The starting design is a 65-residue minibinder with three helices, two of which rest against the target, a DinB-like domain-containing protein from Chloroflexota. Every structure and binding outcome here is computed, and none has been measured.

Target sequence: MDTKTFIIATNGRLKWWLHHTLEDLRHEQLDYRTPLIDDRPIADVAMHATVILLGNALVAAGKHWSLEEYPLDGWPPKIAKPDSAAALVATLDELLAQVDEVVSRFSDDDLDKEITFSWGQQQAGDALSTGLVHALTHAGGIAGIRALGGFPVPSGY

Starting design: MPYTEEELKEIAEKYIELYKKEMGNNKSPMKVRMFVGAFASKVKDNPSKEDILKSAEEFLKFLKQ

Folding the sequences together gives this model.
């Protein structure tokens, strides 16, 4: 398996984990939060994980990451906040599809390029890996938040 | 699952109280995630409340090291 194919496959595993952690979530639970793990609502944690990954993918591809459109903190201002788990999943899937689109255009040489971020330089492949690990960490965090709230993931974690 | 949502939430509150008692205000992301992950894993096995809280006490001895 080449590196690009591995990254796309890993993004597919992230998509599956996000769907899994959001399984059977009720409308009112989208806003549940616990300060022990993360002080954001469940919906906001899921969106943050996806937005940061998309931003890293854009910069890794030499594209502009607009922090006004896709902020590091808070909800993206041009995306209406979903009012159901199904709507949230659909919104996240649209963003994850953009990640796949961006990555699908990479060559092997593109992954080795040094990319300049506002905080320093990083290889494109390392930026993508960082975004994926960060997002998977938040998916695990959602499962923990649900368990503490009394509504653990039905299929188990 | 032998617990209703409210019952499990009450157990979770006691679980969190044990963390605060033993760890104070330590919010190390790794230790917090391990402790909460253990809760999430344990509850799927349909344990008694006593077993959950006993497991929490033993795990906290490990985390304090």
């Amino acid at each position: 398996m080449d590196t690009k194919t591995f990254i796309i496959a890993t993004n597919g595993r992230l998509k599956w984990w996000l769907h899994h952690t959001l399984e059977d979530l009720r409308h009112e639970q989208l806003d549940y939060r616990t300060p022990l793990i993360d002080d954001r609502p469940i919906a906001d944690v899921a969106m943050h994980a996806t937005v940061i990954l998309l931003g890293n993918a854009l910069v890794a591809a030499g594209k502009h990451w607009s922090l006004e459109e896709y902020p590091l903190d808070g909800w993206p201002p041009k995306i209406a906040k979903p009012d159901s788990a199904a709507a949230l999943v659909a919104t996240l899937d649209e963003l994850l599809a953009q990640v796949d689109e961006v990555v699908s255009r990479f060559s092997d040489d593109d992954l080795d390029k040094e990319i300049t971020f506002s905080w320093g330089q990083q290889q494109a492949g390392d930026a993508l890996s960082t975004g994926l690990v960060h997002a998977l960490t938040h998916a695990g965090g959602i499962a923990g938040i649900r368990a503490l709230g009394g509504f653990p993931v039905p299929s188990g974690y | 699952m032998p617990y209703t949502e409210e019952e499990l939430k009450e157990i979770a509150e006691k679980y969190i109280e044990l963390y605060k008692k033993e760890m104070g205000n330590n919010k190390s992301p790794m230790k917090v995630r391990m402790f909460v992950g253990a809760f999430a894993s344990k509850v799927k096995d349909n344990p008694s409340k006593e077993d959950i809280l006993k497991s929490a006490e033993e795990f906290l001895k490990f985390l304090k090291q």

The site is a glycine-rich helix near the target's C-terminus, together with neighboring loops. The binder's first helix runs from Glu5, which forms a salt bridge with target Arg26, to Ile16, which touches target Leu36 and Leu148. From its second helix, Val32, Arg33, Val36, Phe39 and Val43 make largely nonpolar contacts.

## Trial 1: position 36

The binder is altered by leucine in place of Val36, and its predicted grip loosens. The valine sits against target Leu36, Ile37, Gly144 and Leu148, while the variant finds no reliable pose. Leucine is just as greasy but branches farther from the backbone, so shape may be the problem.

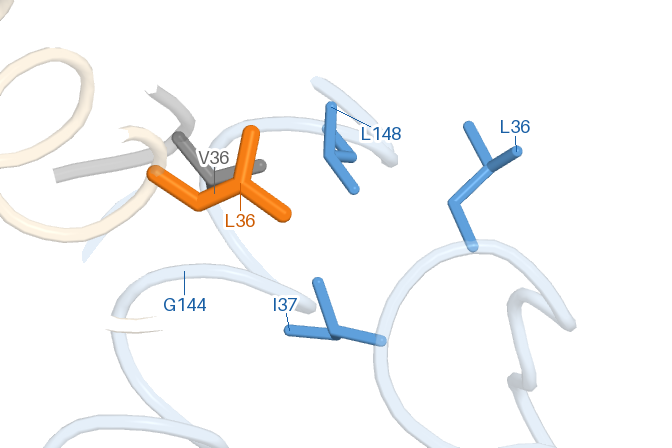
Leucine in place of binder Val36 near target Leu36, Ile37, Gly144 and Leu148, with the old side chain gray, the new one orange and target residues blue. Throughout, dashed lines are the polar contacts of just the one model drawn; the text goes by what most predictions agree on, which may be fewer bonds.

## Trial 2: positions 40, 51 and 64

With isoleucine in place of Ala40, asparagine in place of Asp51 and arginine in place of Lys64, the binder is predicted to associate less readily than the running best. Its placement becomes uncertain. Only Ala40 reaches the target, grazing Ala147, so crowding there is plausible, though the two third-helix mutations could also matter.

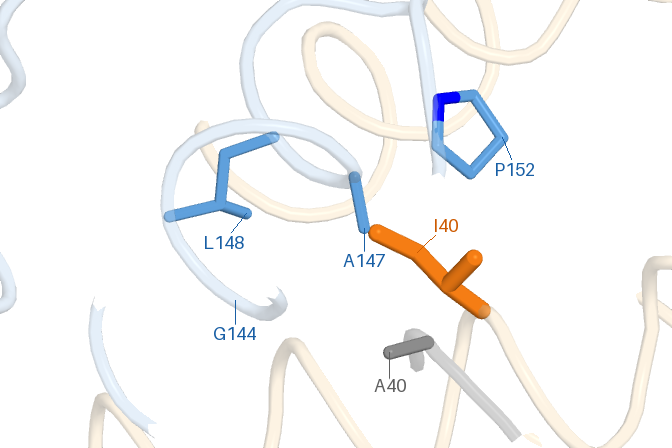
Isoleucine in place of binder Ala40, overlaid on the earlier pose near target Gly144, Ala147, Leu148 and Pro152.

## Trial 3: position 9

Tyrosine in place of Lys9 is likely a setback. The lysine lies against target Gly149, and the variant has no dependable pose. A flexible chain may settle along this stretch of backbone more easily than a rigid ring.

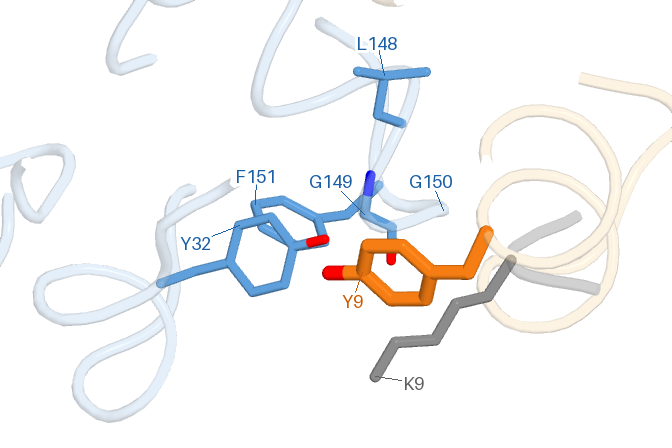
Tyrosine in place of binder Lys9, overlaid on the earlier pose near target Tyr32 and Leu148 through Phe151.

## Trial 4: positions 5 and 36

For glutamine in place of Glu5 and methionine in place of Val36, the computed call is worse. No convincing pose emerges. Glutamine lacks the charge that pairs with target Arg26, and methionine puts a long, unbranched chain where a compact one sat. Either could be responsible.

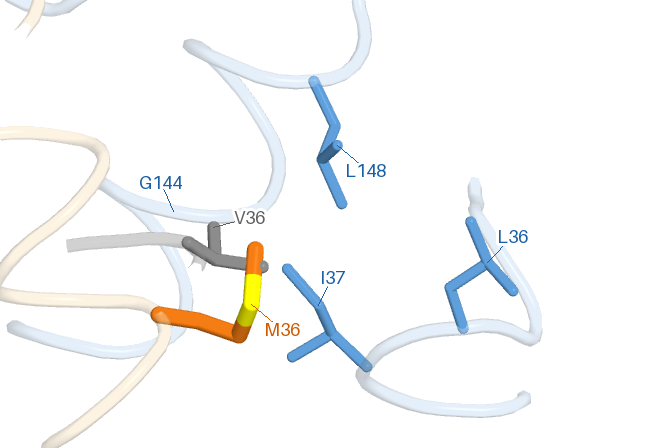
Methionine in place of binder Val36, with target Leu36, Ile37, Gly144 and Leu148.

## Trial 5: position 5

It seems that phenylalanine in place of Glu5 is unfavorable to predicted binding. Besides its salt bridge, the glutamate touches target Gly150 and Phe151. The variant cannot be placed with confidence, perhaps because a bulky, uncharged ring suits this partly polar edge poorly.

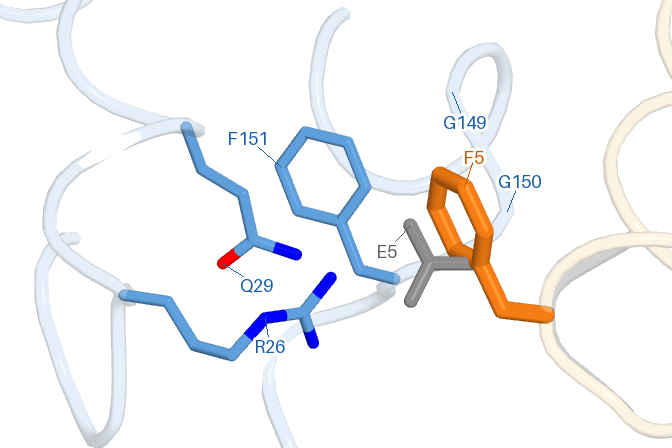
Phenylalanine in place of binder Glu5, overlaid on the earlier pose near target Arg26, Gln29, Gly149, Gly150 and Phe151.

## Trial 6: position 39

Putting leucine in place of Phe39 weakens the modelled hold. The phenylalanine covers target Ala147 and Leu148, and without it the pose is uncertain. Leucine stays nonpolar but probably cannot match the ring's broad, flat surface.

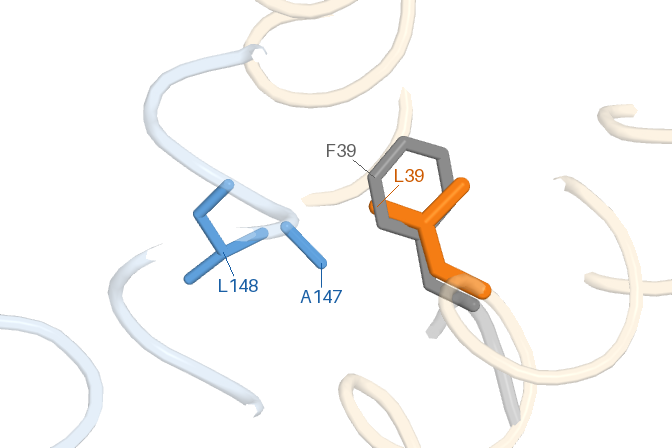
Leucine in place of binder Phe39, overlaid on the earlier pose beside target Ala147 and Leu148.

## Trial 7: positions 8 and 37

The variant with isoleucine in place of Leu8 and phenylalanine in place of Gly37 is predicted to associate more readily, and it becomes the running best. Ile8 keeps leucine's contacts with target Gly150 and Pro152. Gly37 had no steady partner, whereas Phe37 reaches target Gly140, Ala143 and Tyr157. Elsewhere, binder Lys44 picks up target Ser155, and binder Glu5 leaves target Phe151.

Glycine and alanine leave room on a helix surface for a ring to lie close. That makes Phe37 the likelier source of the gain, though neither mutation is tested alone.

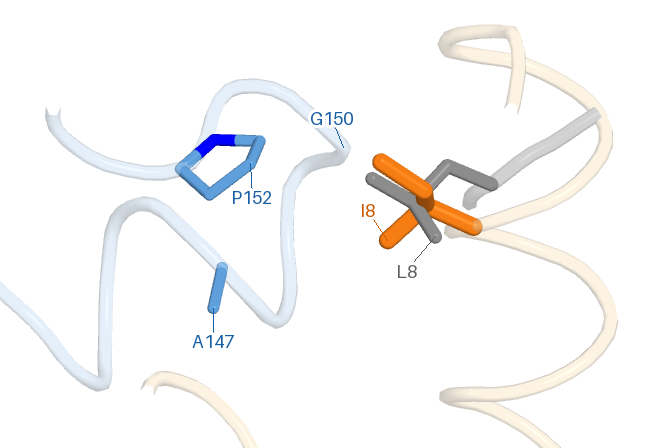
Isoleucine in place of binder Leu8, with target Ala147, Gly150 and Pro152.

## Trial 8: positions 8, 16 and 39

Methionine in place of Ile8, leucine in place of Ile16 and histidine in place of Phe39 are likely a large setback. No reliable pose remains. These mutations reshape the contacts with target Pro152, Leu36 and Leu148 all at once. Histidine's smaller, more polar ring may suit the nonpolar patch poorly, but its share is unknown.

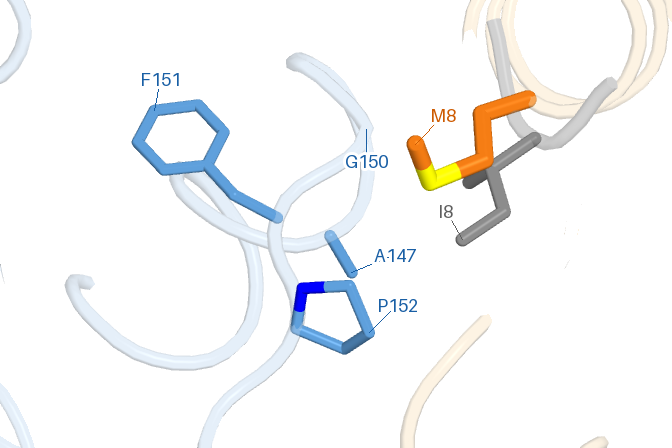
Methionine in place of binder Ile8, overlaid on the earlier pose near target Ala147, Gly150, Phe151 and Pro152.

## Trial 9: position 36

For isoleucine in place of Val36, the computed call is better, and the mutation is carried forward. The side chain keeps target Gly144 and Leu148 and trades target Ile37 for Ile145. Binder Met30 also gains target Thr137, while binder Lys44 loses target Ser155.

Isoleucine and leucine are the same size, yet they fare oppositely here, albeit in slightly different backgrounds. Isoleucine shares valine's branch next to the backbone, which suggests that the site takes an extra carbon as long as that shape is kept.

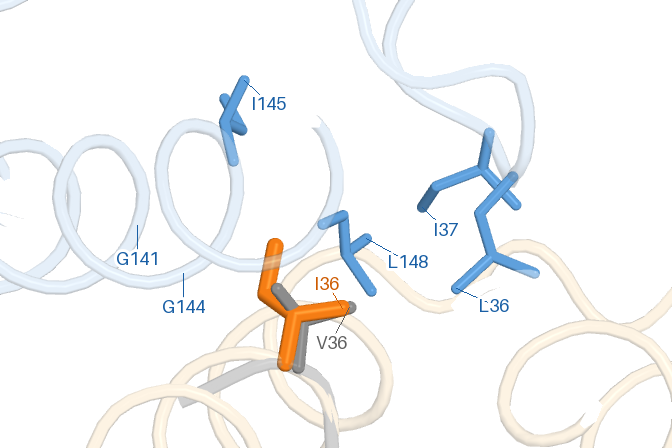
Isoleucine in place of binder Val36, with target Leu36, Ile37, Gly141, Gly144, Ile145 and Leu148.

## Trial 10: positions 20, 30 and 44

Tryptophan in place of Lys20, serine in place of Met30 and asparagine in place of Lys44 together seem strongly favorable to predicted binding. All three join the running best. Trp20 only brushes target Leu36, where lysine had no steady contact, and Ser30 gives up target Thr137. Asn44 still touches target Gly156, but the backbone hydrogen bond from this position moves from target Pro154 to Val153.

Binder Glu13 now meets target Leu36 as binder Tyr19 and Val32 leave it, and binder Ala40 meets target Ala143. The salt bridge from binder Glu5 disappears, so this design evidently does without it. A short amide may anchor the target's tail better than a mobile lysine, but no single mutation can be credited.

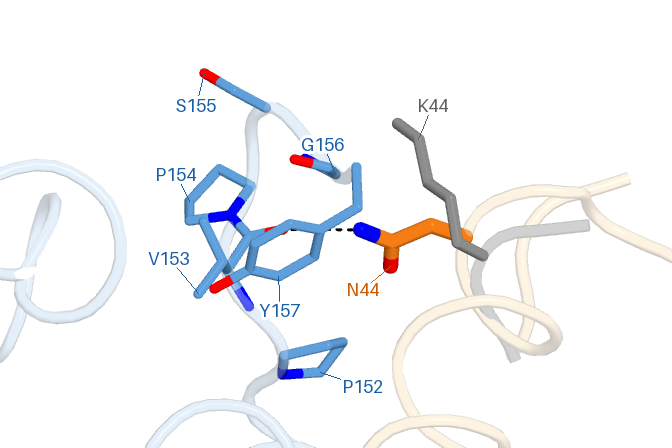
Asparagine in place of binder Lys44, beside target Pro152 through Tyr157.

## Trial 11: positions 13 and 38

The binder is altered by methionine in place of Glu13 and phenylalanine in place of Ala38, and its predicted grip loosens sharply. Met13 still touches target Leu36, and position 38 has no steady contact before or after. Binder Arg33 ends up near target Arg40, so repulsion between positive charges may contribute.

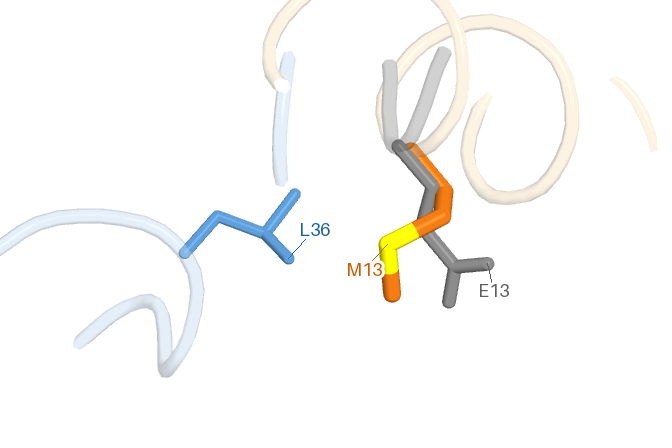
Methionine in place of binder Glu13, beside target Leu36.

## Trial 12: positions 12, 32 and 39

With arginine in place of Ala12, isoleucine in place of Val32 and tyrosine in place of Phe39, the binder is expected to associate far less readily. It has no trustworthy pose. Binder Ala12 and Phe39 both rest on target Leu148, and binder Val32 on target Ile37. All three grow, and two add polar groups, which may overfill a snug nonpolar patch.

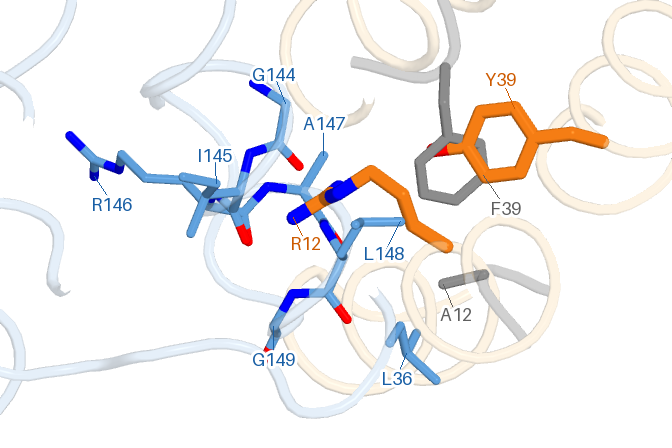
Tyrosine and arginine in place of binder Phe39 and Ala12, overlaid on the earlier pose near target Leu36 and Gly144 through Gly149.

## Trial 13: positions 12 and 33

Valine in place of Ala12 with isoleucine in place of Arg33 is likely a major setback. The pose is again uncertain. Even valine may be too bulky against target Leu148, while isoleucine lacks the reach and charge of the arginine that lay on target His138 and Gly141. The two effects cannot be separated.

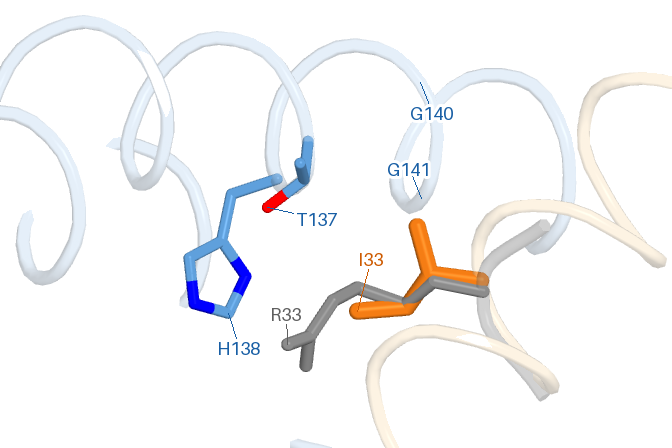
Isoleucine in place of binder Arg33, overlaid on the earlier pose near target Thr137, His138, Gly140 and Gly141.

## Trial 14: positions 9, 37 and 39

For isoleucine in place of both Lys9 and Phe37, plus methionine in place of Phe39, the computed call is far worse. No firm pose is found. Losing both rings plausibly strips the cover from target Gly140, Ala143 and Ala147, although the change beside target Gly149 may count too.

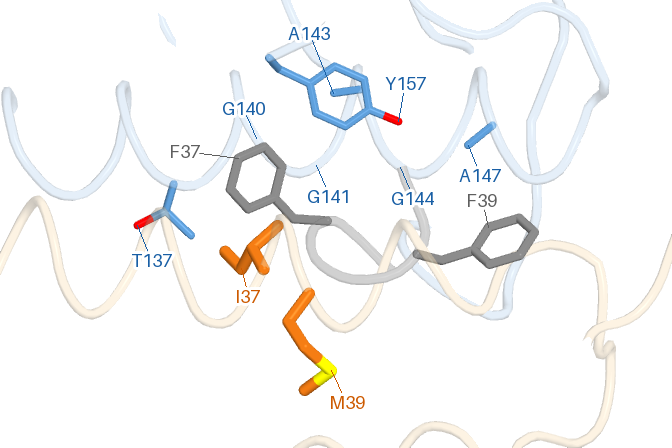
Isoleucine and methionine in place of binder Phe37 and Phe39, near target Gly140, Ala143, Ala147 and Tyr157.

## Trial 15: position 10

It seems that lysine in place of Glu10 is highly unfavorable to predicted binding. The variant cannot be placed reliably, yet the glutamate has no steady target partner, so contacts do not explain this. Reversing the charge might disturb the binder's own lysine-rich first helix.

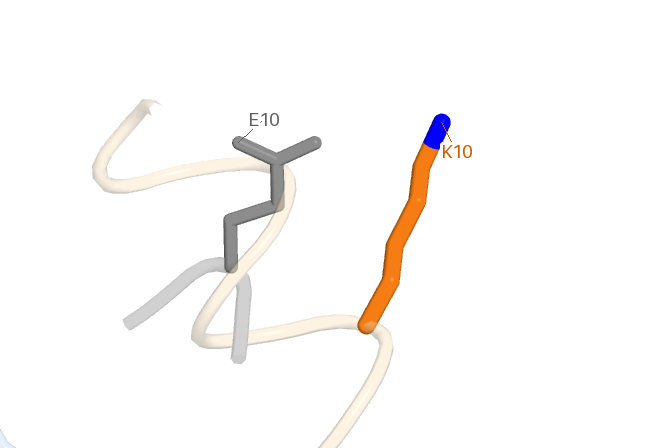
Lysine in place of binder Glu10, overlaid on the earlier pose, with no target residue near enough to draw.

## Trial 16: positions 33, 36 and 39

Proline in place of Arg33, arginine in place of Ile36 and methionine in place of Phe39 greatly weaken the modelled hold. No dependable pose survives. Each is a plausible cause: proline strains helices, arginine brings charge against target Gly144 and Leu148, and methionine removes the ring over target Ala147.

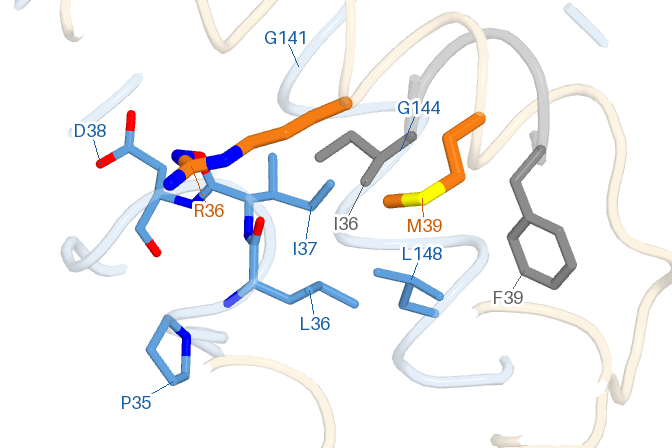
Arginine and methionine in place of binder Ile36 and Phe39, near target Leu36, Ile37, Gly144 and Leu148.

## Trial 17: positions 10 and 13

The variant with lysine in place of Glu10 and methionine in place of Glu13 is predicted to associate much less readily. Its pose is uncertain, leaving the contact with target Leu36 in doubt. Lys10 alone already causes a large loss, so this says little about Met13.

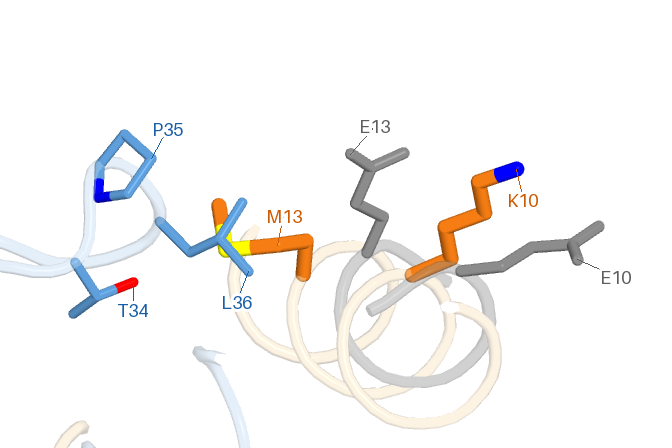
Methionine and lysine in place of binder Glu13 and Glu10, overlaid on the earlier pose near target Thr34, Pro35 and Leu36.

## Trial 18: position 33

Proline in place of Arg33 is likely a large setback. The binder still docks, but this position swaps target His138 and Gly141 for Thr137. Binder Ile36 gains target Gly141, while binder Glu13 and Asn44 lose target Leu36 and Gly156 respectively. Proline's short reach and missing backbone hydrogen may shift the helix enough to loosen distant contacts.

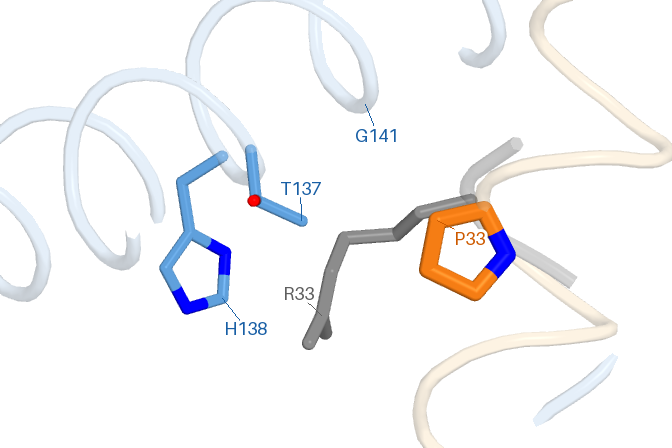
Proline in place of binder Arg33, with target Thr137, His138 and Gly141.

## What this target wants

The best design overall comes from trial 10. It carries Ile8, Trp20, Ser30, Ile36, Phe37 and Asn44, and is predicted to bind far better than the start, with a confidently modelled interface.

Final design: MPYTEEEIKEIAEKYIELYWKEMGNNKSPSKVRMFIFAFASKVNDNPSKEDILKSAEEFLKFLKQ

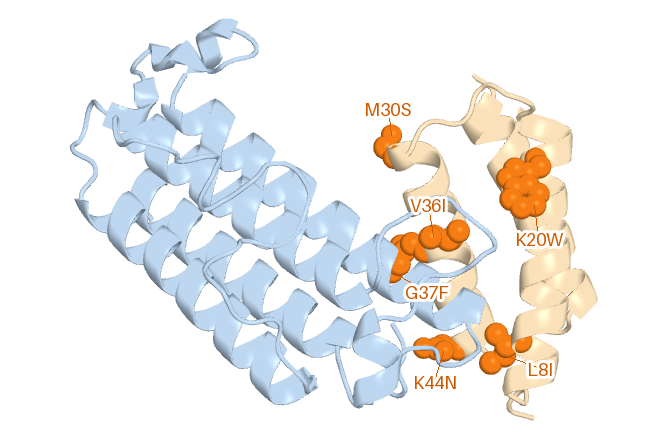
The final complex, with the target pale blue, the binder pale orange and side chains that differ from the start as orange spheres.

The predictions favor close nonpolar packing around target Leu148 and the small residues of its helix. On the binder, that means isoleucine at position 36, phenylalanine at 39 and, on less direct evidence, phenylalanine at 37, isoleucine at 8 and 16, valine at 32 and alanine at 12 and 40. Around this core, they favor the long, flexible Lys9 and Arg33, with Asn44 hydrogen-bonding to the backbone of the target's tail.

They disfavor leucine at binder position 36 or 39, aromatic rings at 5 or 9, and proline at 33. Added bulk at 12 or 40 and charge at 36 also look risky, though these appear only in combinations. Even away from the interface, the predictions favor keeping Glu10 over reversing its charge.